# Substitutions in a minibinder against a heavy metal-responsive regulator

The target is a heavy metal-responsive transcriptional regulator from Gammaproteobacteria, possibly just one domain of it. The site is mostly helical, with several lysines set among acidic residues and patches of hydrophobic surface.

Target sequence: MYKIGQLAKAENITVEALRFYDQQGILSPGLRADNGYRLYSEDDRVRLRFIQSAKNLGFTLKEVKELLDIKVEKGAHTCGEVKYIAEHKLADIQQKIQQLQRFETTLKKVVATCCGGPESAEHCSILEAIEEKVA

Starting binder, 90 residues: GGASELLTDDEREEALLFFDFVLDRVDKAKEFDFKKHKEMLKGGYSMNPNLQLVISVSELDRILEDAEKNGPDKESFKAAVRKLRDIVAA

In silico complex, binder last:
Amino acid sequence: MYKIGQLAKAENITVEALRFYDQQGILSPGLRADNGYRLYSEDDRVRLRFIQSAKNLGFTLKEVKELLDIKVEKGAHTCGEVKYIAEHKLADIQQKIQQLQRFETTLKKVVATCCGGPESAEHCSILEAIEEKVA
Amino acid sequence: GGASELLTDDEREEALLFFDFVLDRVDKAKEFDFKKHKEMLKGGYSMNPNLQLVISVSELDRILEDAEKNGPDKESFKAAVRKLRDIVAA
């Protein structure tokens, strides 16, 4: 069993991150001591590692909870359900990439129109191009 | 417009809940400690790649440094957290 400070240290996260996960219902202590201290099991530590790994891939806590519920009851779920969650996240990431690529493409064109010299900013092609995009 | 548009509704909601959590922890603390609460905020930020797409490390540091110079008190820290929250909510 781990006290909250011991678990946080072991997994190199803050005590407040564990409190947030408890508040959000994604990682609640398996037991509380008679004085109300949070007590985490080894299973809770394994669950925390899964949460951290999934968060690093960009899943929300809501999505991580869905994955954890499947992990607990694998016999009641299909691989297709897991794939659906992962495909949805992949589509979200792909859309972010497309948005950033459009920004890159636009800015490259804008930058290419300016010589970068000592001219007055009153006649700056970059500033004019930015003003045209504000609509 | 801008970087906040990169977040889905669920990603935005999680970030807003985290900032609200931070504000609540500050209000309930028996003693306010700017460095301790800054560490709590930065810890949650580092655990959220989606939030890092919207608020850069440089912007986070600038906002927290400005608050520390203006304080370092509870109200200055809370104002900084609200500013970060507003960036995500926009």

Every structure and binding outcome here comes from computation, and none has been checked by experiment.

In the starting model, the binder's first helix supplies much of the interface. Its acidic D10, E11 and E14 pair with target lysines, while its F18 and F21 lie against target F20. In the preceding loop, binder L6 rests on target K96, Q99 and L100. All substitutions are in the binder, and each design is built from and compared with the working design, the best one so far.

## L53F

L53F is predicted to leave binding about the same. In the binder's third helix, leucine and phenylalanine both lie against target K96. The larger ring finds no new partner, and the substitution is not kept.

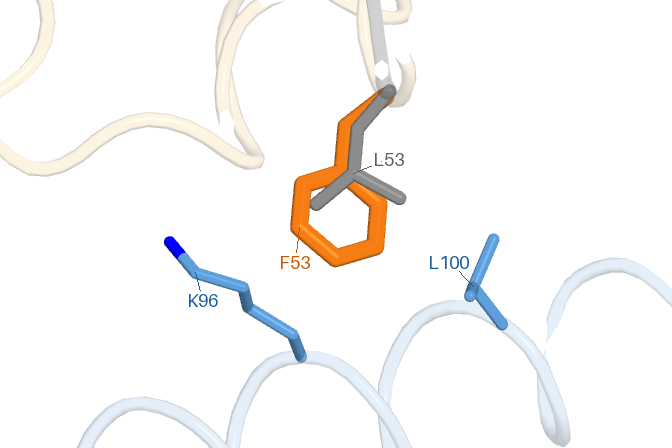
L53F beside target K96 and L100, with the old side chain gray, the new one orange and target residues blue. Throughout, dashed lines are the polar contacts of just the one model drawn; the text counts only contacts that most of the models share.

## E5T, E11D, F18L and F21L

Together, E5T, E11D, F18L and F21L are predicted to diminish binding sharply. No reliable pose emerges, so only the old contacts offer clues. Binder E5 merely grazes target Q99, but binder E11 forms salt bridges with target K89 and K96, and both phenylalanines cover target F20. Shortening the acid while removing the rings may weaken two parts of the interface at once.

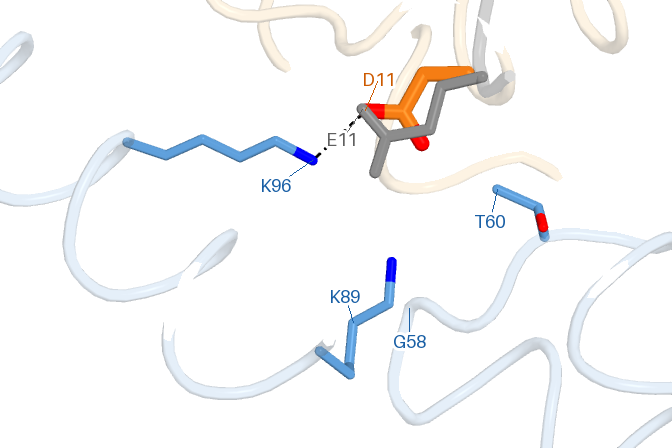
E11D with target G58, T60, K89 and K96.

## L7I, F18L, F21Y and R25F

The set L7I, F18L, F21Y and R25F is predicted to diminish binding greatly. Binder position 7 only brushes target K96 either way. Along the first helix, the new leucine scarcely reaches target F20, the tyrosine loses contact with target E16, and phenylalanine cannot replace arginine's salt bridge to that same glutamate. Binder L6 also stops packing against target K96. Any of these losses could contribute.

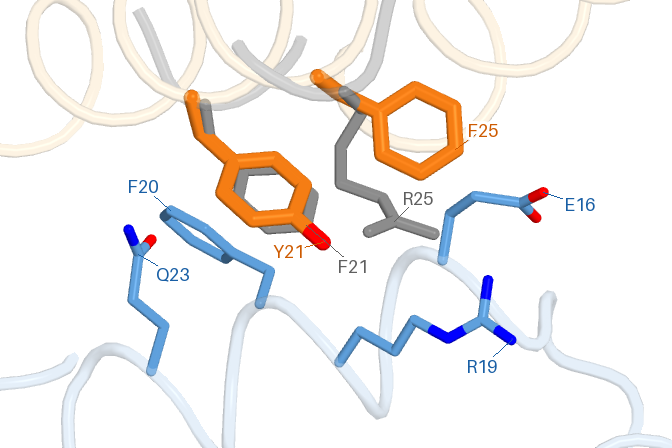
F21Y and R25F with target E16, R19, F20 and Q23.

## N48Y

With N48Y, predicted binding is essentially unchanged. The tyrosine, in a binder loop, settles against target K55, which the asparagine hardly reaches. Meanwhile binder M47 loses contact with target Q52, perhaps offsetting the gain. The starting sequence remains the working design.

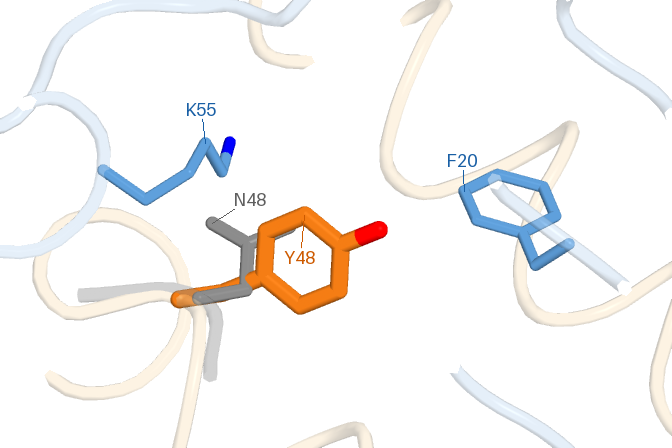
N48Y near target F20 and K55.

## D10M, E11D, R25K and M40F

Combining D10M, E11D, R25K and M40F is predicted to diminish binding severely. The new methionine lies along target T60, K62 and E63, and the phenylalanine adds contact with target A17. However, the salt bridges from binder positions 10, 11 and 25 to target K62, K89 and E16, respectively, disappear. Binder L6 also lets go of target K96, although binder N50 gains a hydrogen bond there. The added contacts seem a poor exchange for the lost charge pairs.

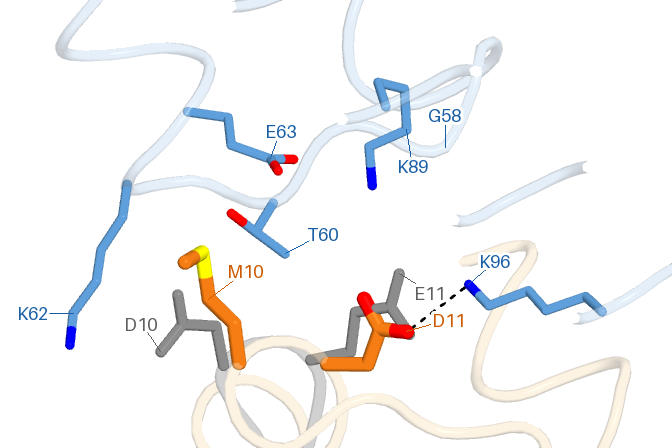
E11D and D10M among target G58, T60, K62, E63, K89 and K96.

## L6E, D10Q, R25K and M47N

L6E, D10Q, R25K and M47N are predicted to diminish binding by a wide margin, and the binder cannot be placed with confidence. The set puts a charge where leucine meets target L100, neutralizes the acid paired with target K62, and alters the partners of target E16 and Q52. The individual costs cannot be separated.

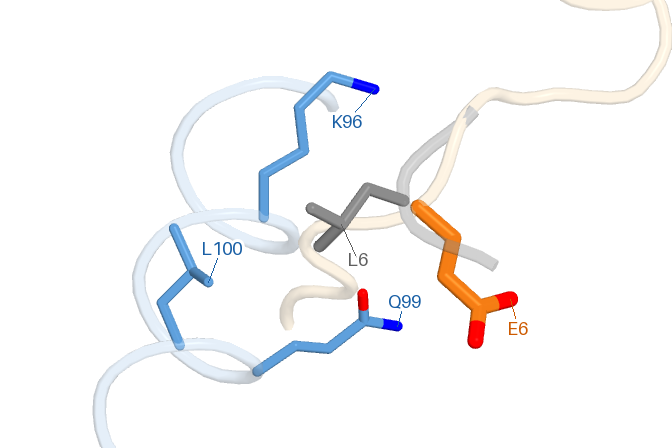
L6E, laid onto the working design's pose, with target K96, Q99 and L100.

## E11L

On its own, E11L is predicted to diminish binding strongly. The glutamate bridges target K89 and K96 and rests on target T60, whereas leucine makes neither salt bridge and only skims the surface. Nearby contacts go too, including the backbone hydrogen bond from binder L6 to target K96.

Because this is a single substitution, the loss belongs to position 11. Pairing with the lysines apparently outweighs any repulsion from nearby target D92, and may help hold the binder's loop in place.

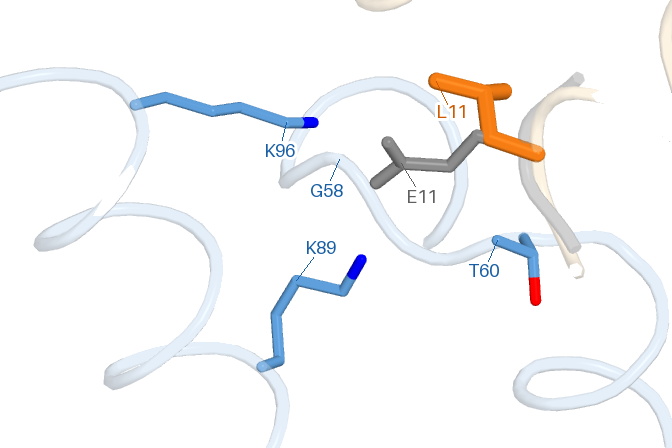
E11L facing target G58, T60, K89 and K96.

## E14K, L17I, F21W and P49E

A design with E14K, L17I, F21W and P49E is predicted to diminish binding steeply and yields no dependable pose. Binder E14 ordinarily pairs with target K55 and hydrogen-bonds to the backbone of target L61, so a lysine here could be repelled. The bulkier tryptophan, or the loss of proline's fit against target K55 and N56, may add to the damage.

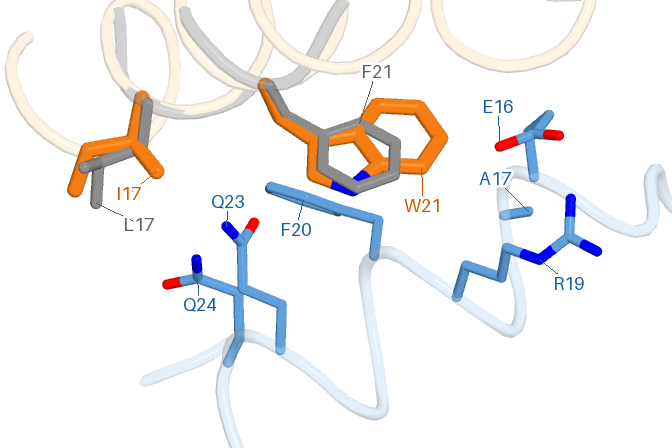
F21W and L17I, laid onto the working design's pose, with target E16, A17, R19, F20, Q23 and Q24.

## T8Y, E11L, F21L and R25K

Introducing T8Y, E11L, F21L and R25K is predicted to diminish binding greatly, again leaving the pose uncertain. E11L is already costly alone and could account for this. The design therefore says little about its other substitutions, which alter side chains facing target D92 and the patch around target E16 and F20.

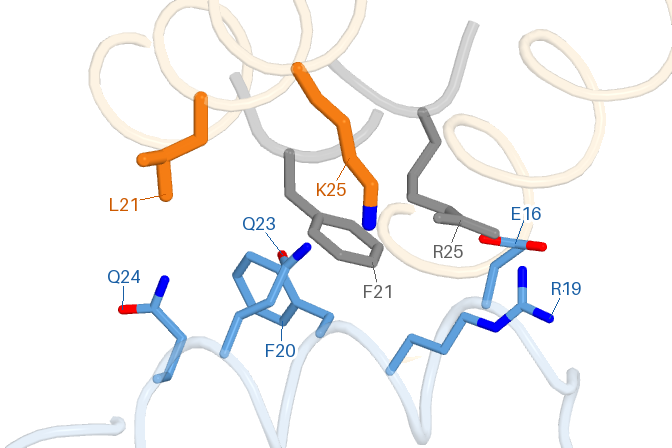
F21L and R25K with target E16, R19, F20, Q23 and Q24.

## L6W, E14D, L17I and G43N

L6W, E14D, L17I and G43N are together predicted to diminish binding. The tryptophan reaches target F103 but gives up leucine's packing and backbone hydrogen bond with target K96. The shorter aspartate keeps glutamate's polar interactions but no longer packs against target L61. Binder I17 and N43 sit more closely on target F20 and T14, respectively, which seems insufficient to compensate.

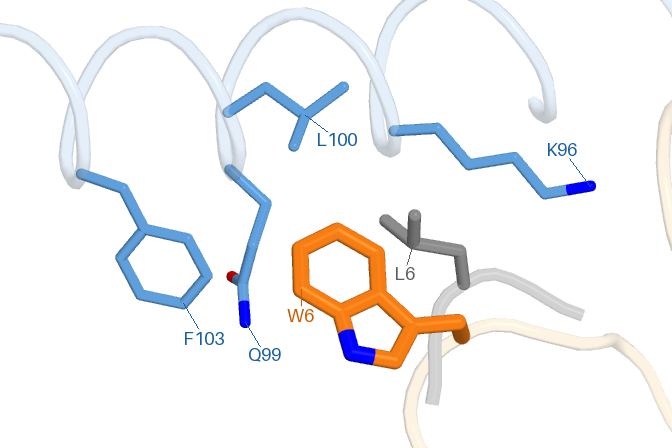
L6W beside target K96, Q99, L100 and F103.

## L6M, E14D, L17I and F21L

The combination of L6M, E14D, L17I and F21L is predicted to diminish binding sharply. Methionine preserves leucine's packing but not the backbone hydrogen bond to target K96, and binder D14 and I17 behave as in the previous design. Binder L21 touches target A17 and F20, abandoning target E16, R19 and Q23, while binder F18 also comes off target F20. This erosion of the aromatic patch may explain the larger drop, though F21L is not isolated.

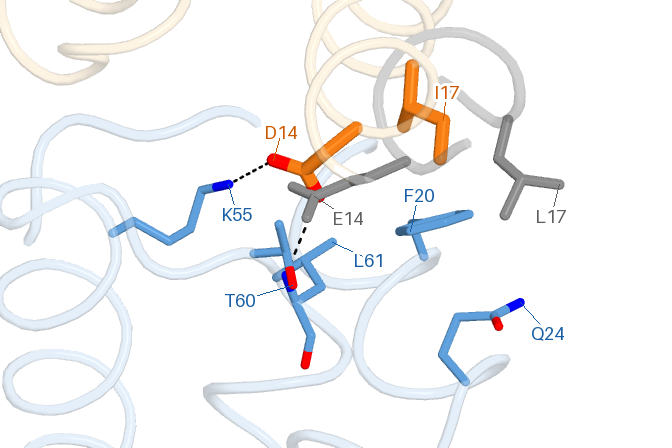
E14D and L17I with target F20, Q24, K55, T60 and L61.

## L6F, E14R, L17I and R25F

Making L6F, E14R, L17I and R25F is predicted to diminish binding heavily, with no trustworthy pose to inspect. Like E14K, E14R puts a positive charge where an acid faces target K55, a plausible source of repulsion. R25F also removes the charge that pairs with target E16. The working design is still the starting sequence.

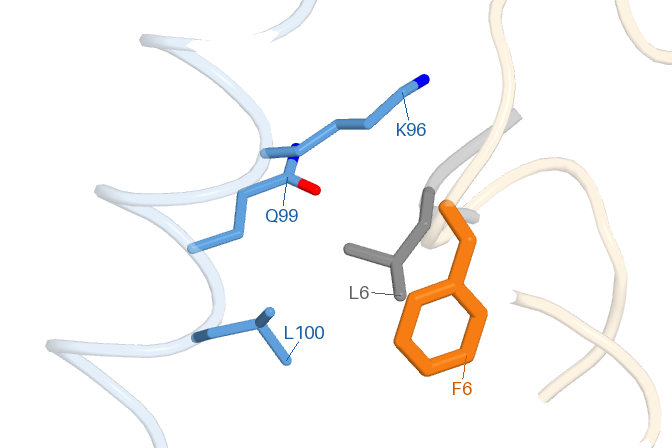
L6F, laid onto the working design's pose, with target K96, Q99 and L100.

## M40A

On its own, M40A is predicted to boost binding. Alanine, in the binder's second helix, still touches target E16, while binder M47 shifts from target Q52 to target I13. A smaller side chain may let this helix settle more comfortably, although the contacts alone do not establish why. This becomes the working design.

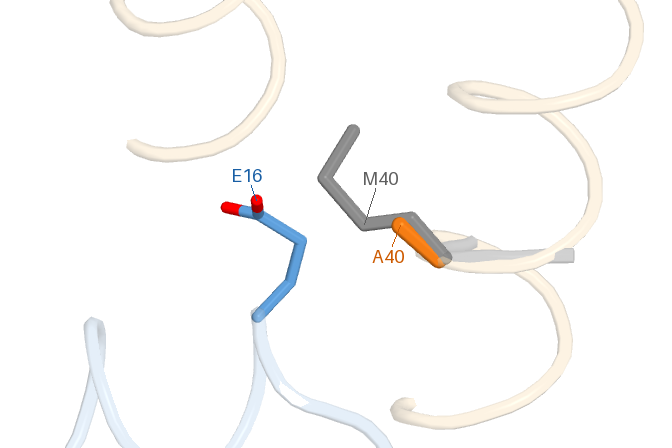
M40A next to target E16.

## A3L, R25E, H37Y and M47A

Together, A3L, R25E, H37Y and M47A are predicted to boost binding. The old binder R25 pairs with target E16 but sits beside the like charge of target R19. The new glutamate pairs with that arginine instead, and binder K36 takes over the salt bridge to target E16, so both target charges have partners.

In the opening loop, binder L3 adds a hydrophobic contact with target F103. Binder Y37 only grazes target E16, and M47A gives up contacts with target I13 and Y21. The charge pairing and the leucine are plausible contributors, but neither is tested alone. All four substitutions join M40A in the working design.

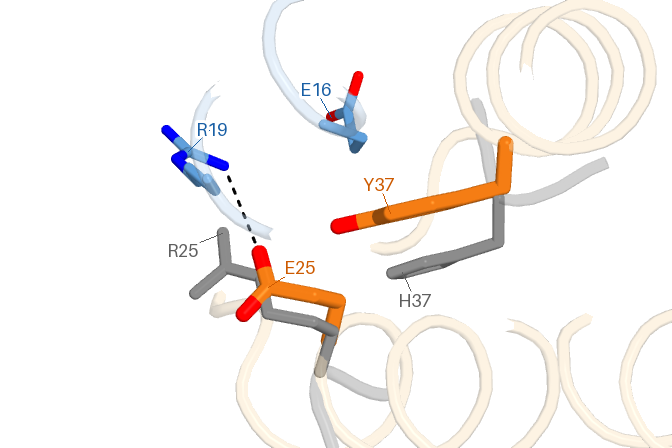
R25E and H37Y with target E16 and R19.

## E5A, T8N, V26A and Y37H

The set E5A, T8N, V26A and Y37H is predicted to diminish binding. E5A removes a hydrogen bond that the working design makes with target Q99, while T8N trades packing on target D92 for a hydrogen bond. Binder positions 26 and 37 have little or no direct contact, yet the salt bridge from binder K36 to target E16 disappears. The lost polar interactions may explain the decline, and the set is dropped.

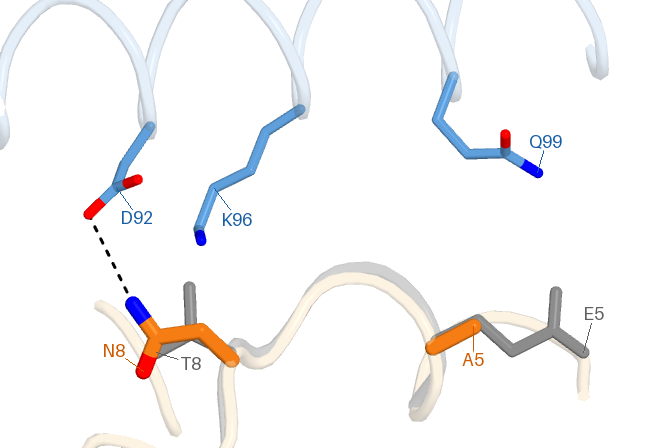
T8N and E5A near target D92, K96 and Q99.

## L17A

After L17A, predicted binding holds about steady. Alanine still touches target F20, as leucine does in the working design, although binder E13 loses a salt bridge with target K62. A large side chain seems unnecessary at this first-helix position. The working design retains its leucine.

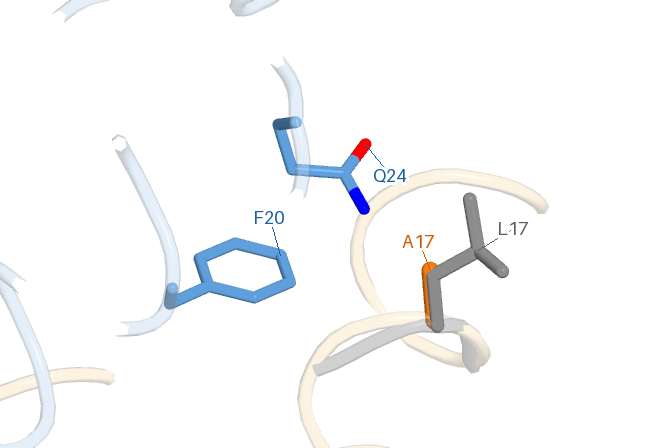
L17A beside target F20 and Q24.

## The final design

The best design carries A3L, R25E, H37Y, M40A and M47A. It is predicted to bind far better than the starting design, and its interface is modelled with confidence.

Final sequence: GGLSELLTDDEREEALLFFDFVLDEVDKAKEFDFKKYKEALKGGYSANPNLQLVISVSELDRILEDAEKNGPDKESFKAAVRKLRDIVAA

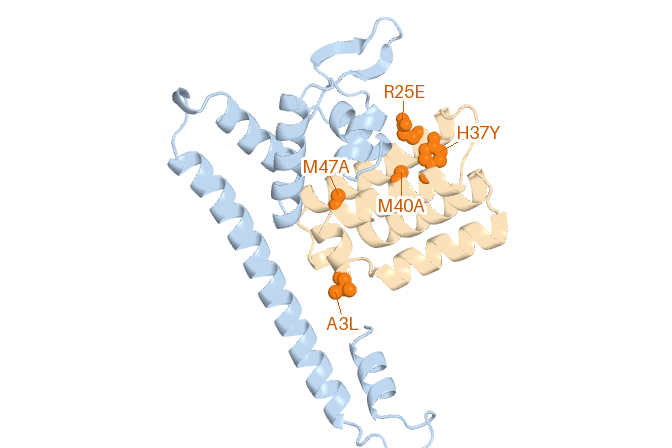
The final complex, with the target pale blue, the binder pale orange and side chains that differ from the start as orange spheres.

## What this target wants from a binder

The predictions favor an acidic first helix facing the target's lysines. The clearest case is binder E11, which bridges target K89 and K96 and fares badly as leucine. Glutamate at binder position 14 and aspartate at 10 appear to suit target K55 and K62, respectively, though that evidence comes from combined substitutions.

The favored designs also keep binder F18 and F21 over target F20, and binder L6 against target K96, Q99 and L100. Every design replacing one of these fares worse, always alongside other changes. Alanine is favored over methionine at binder position 40. The best model also has binder L3 on target F103, with binder E25 and K36 complementing target R19 and E16. Binder positions 17, 48 and 53 tolerate the single substitutions tried, without benefit.

The predictions argue against neutralizing, shortening or reversing the central acids, shrinking the paired phenylalanines, or adding bulk at the expense of salt bridges and the loop's backbone hydrogen bond to target K96.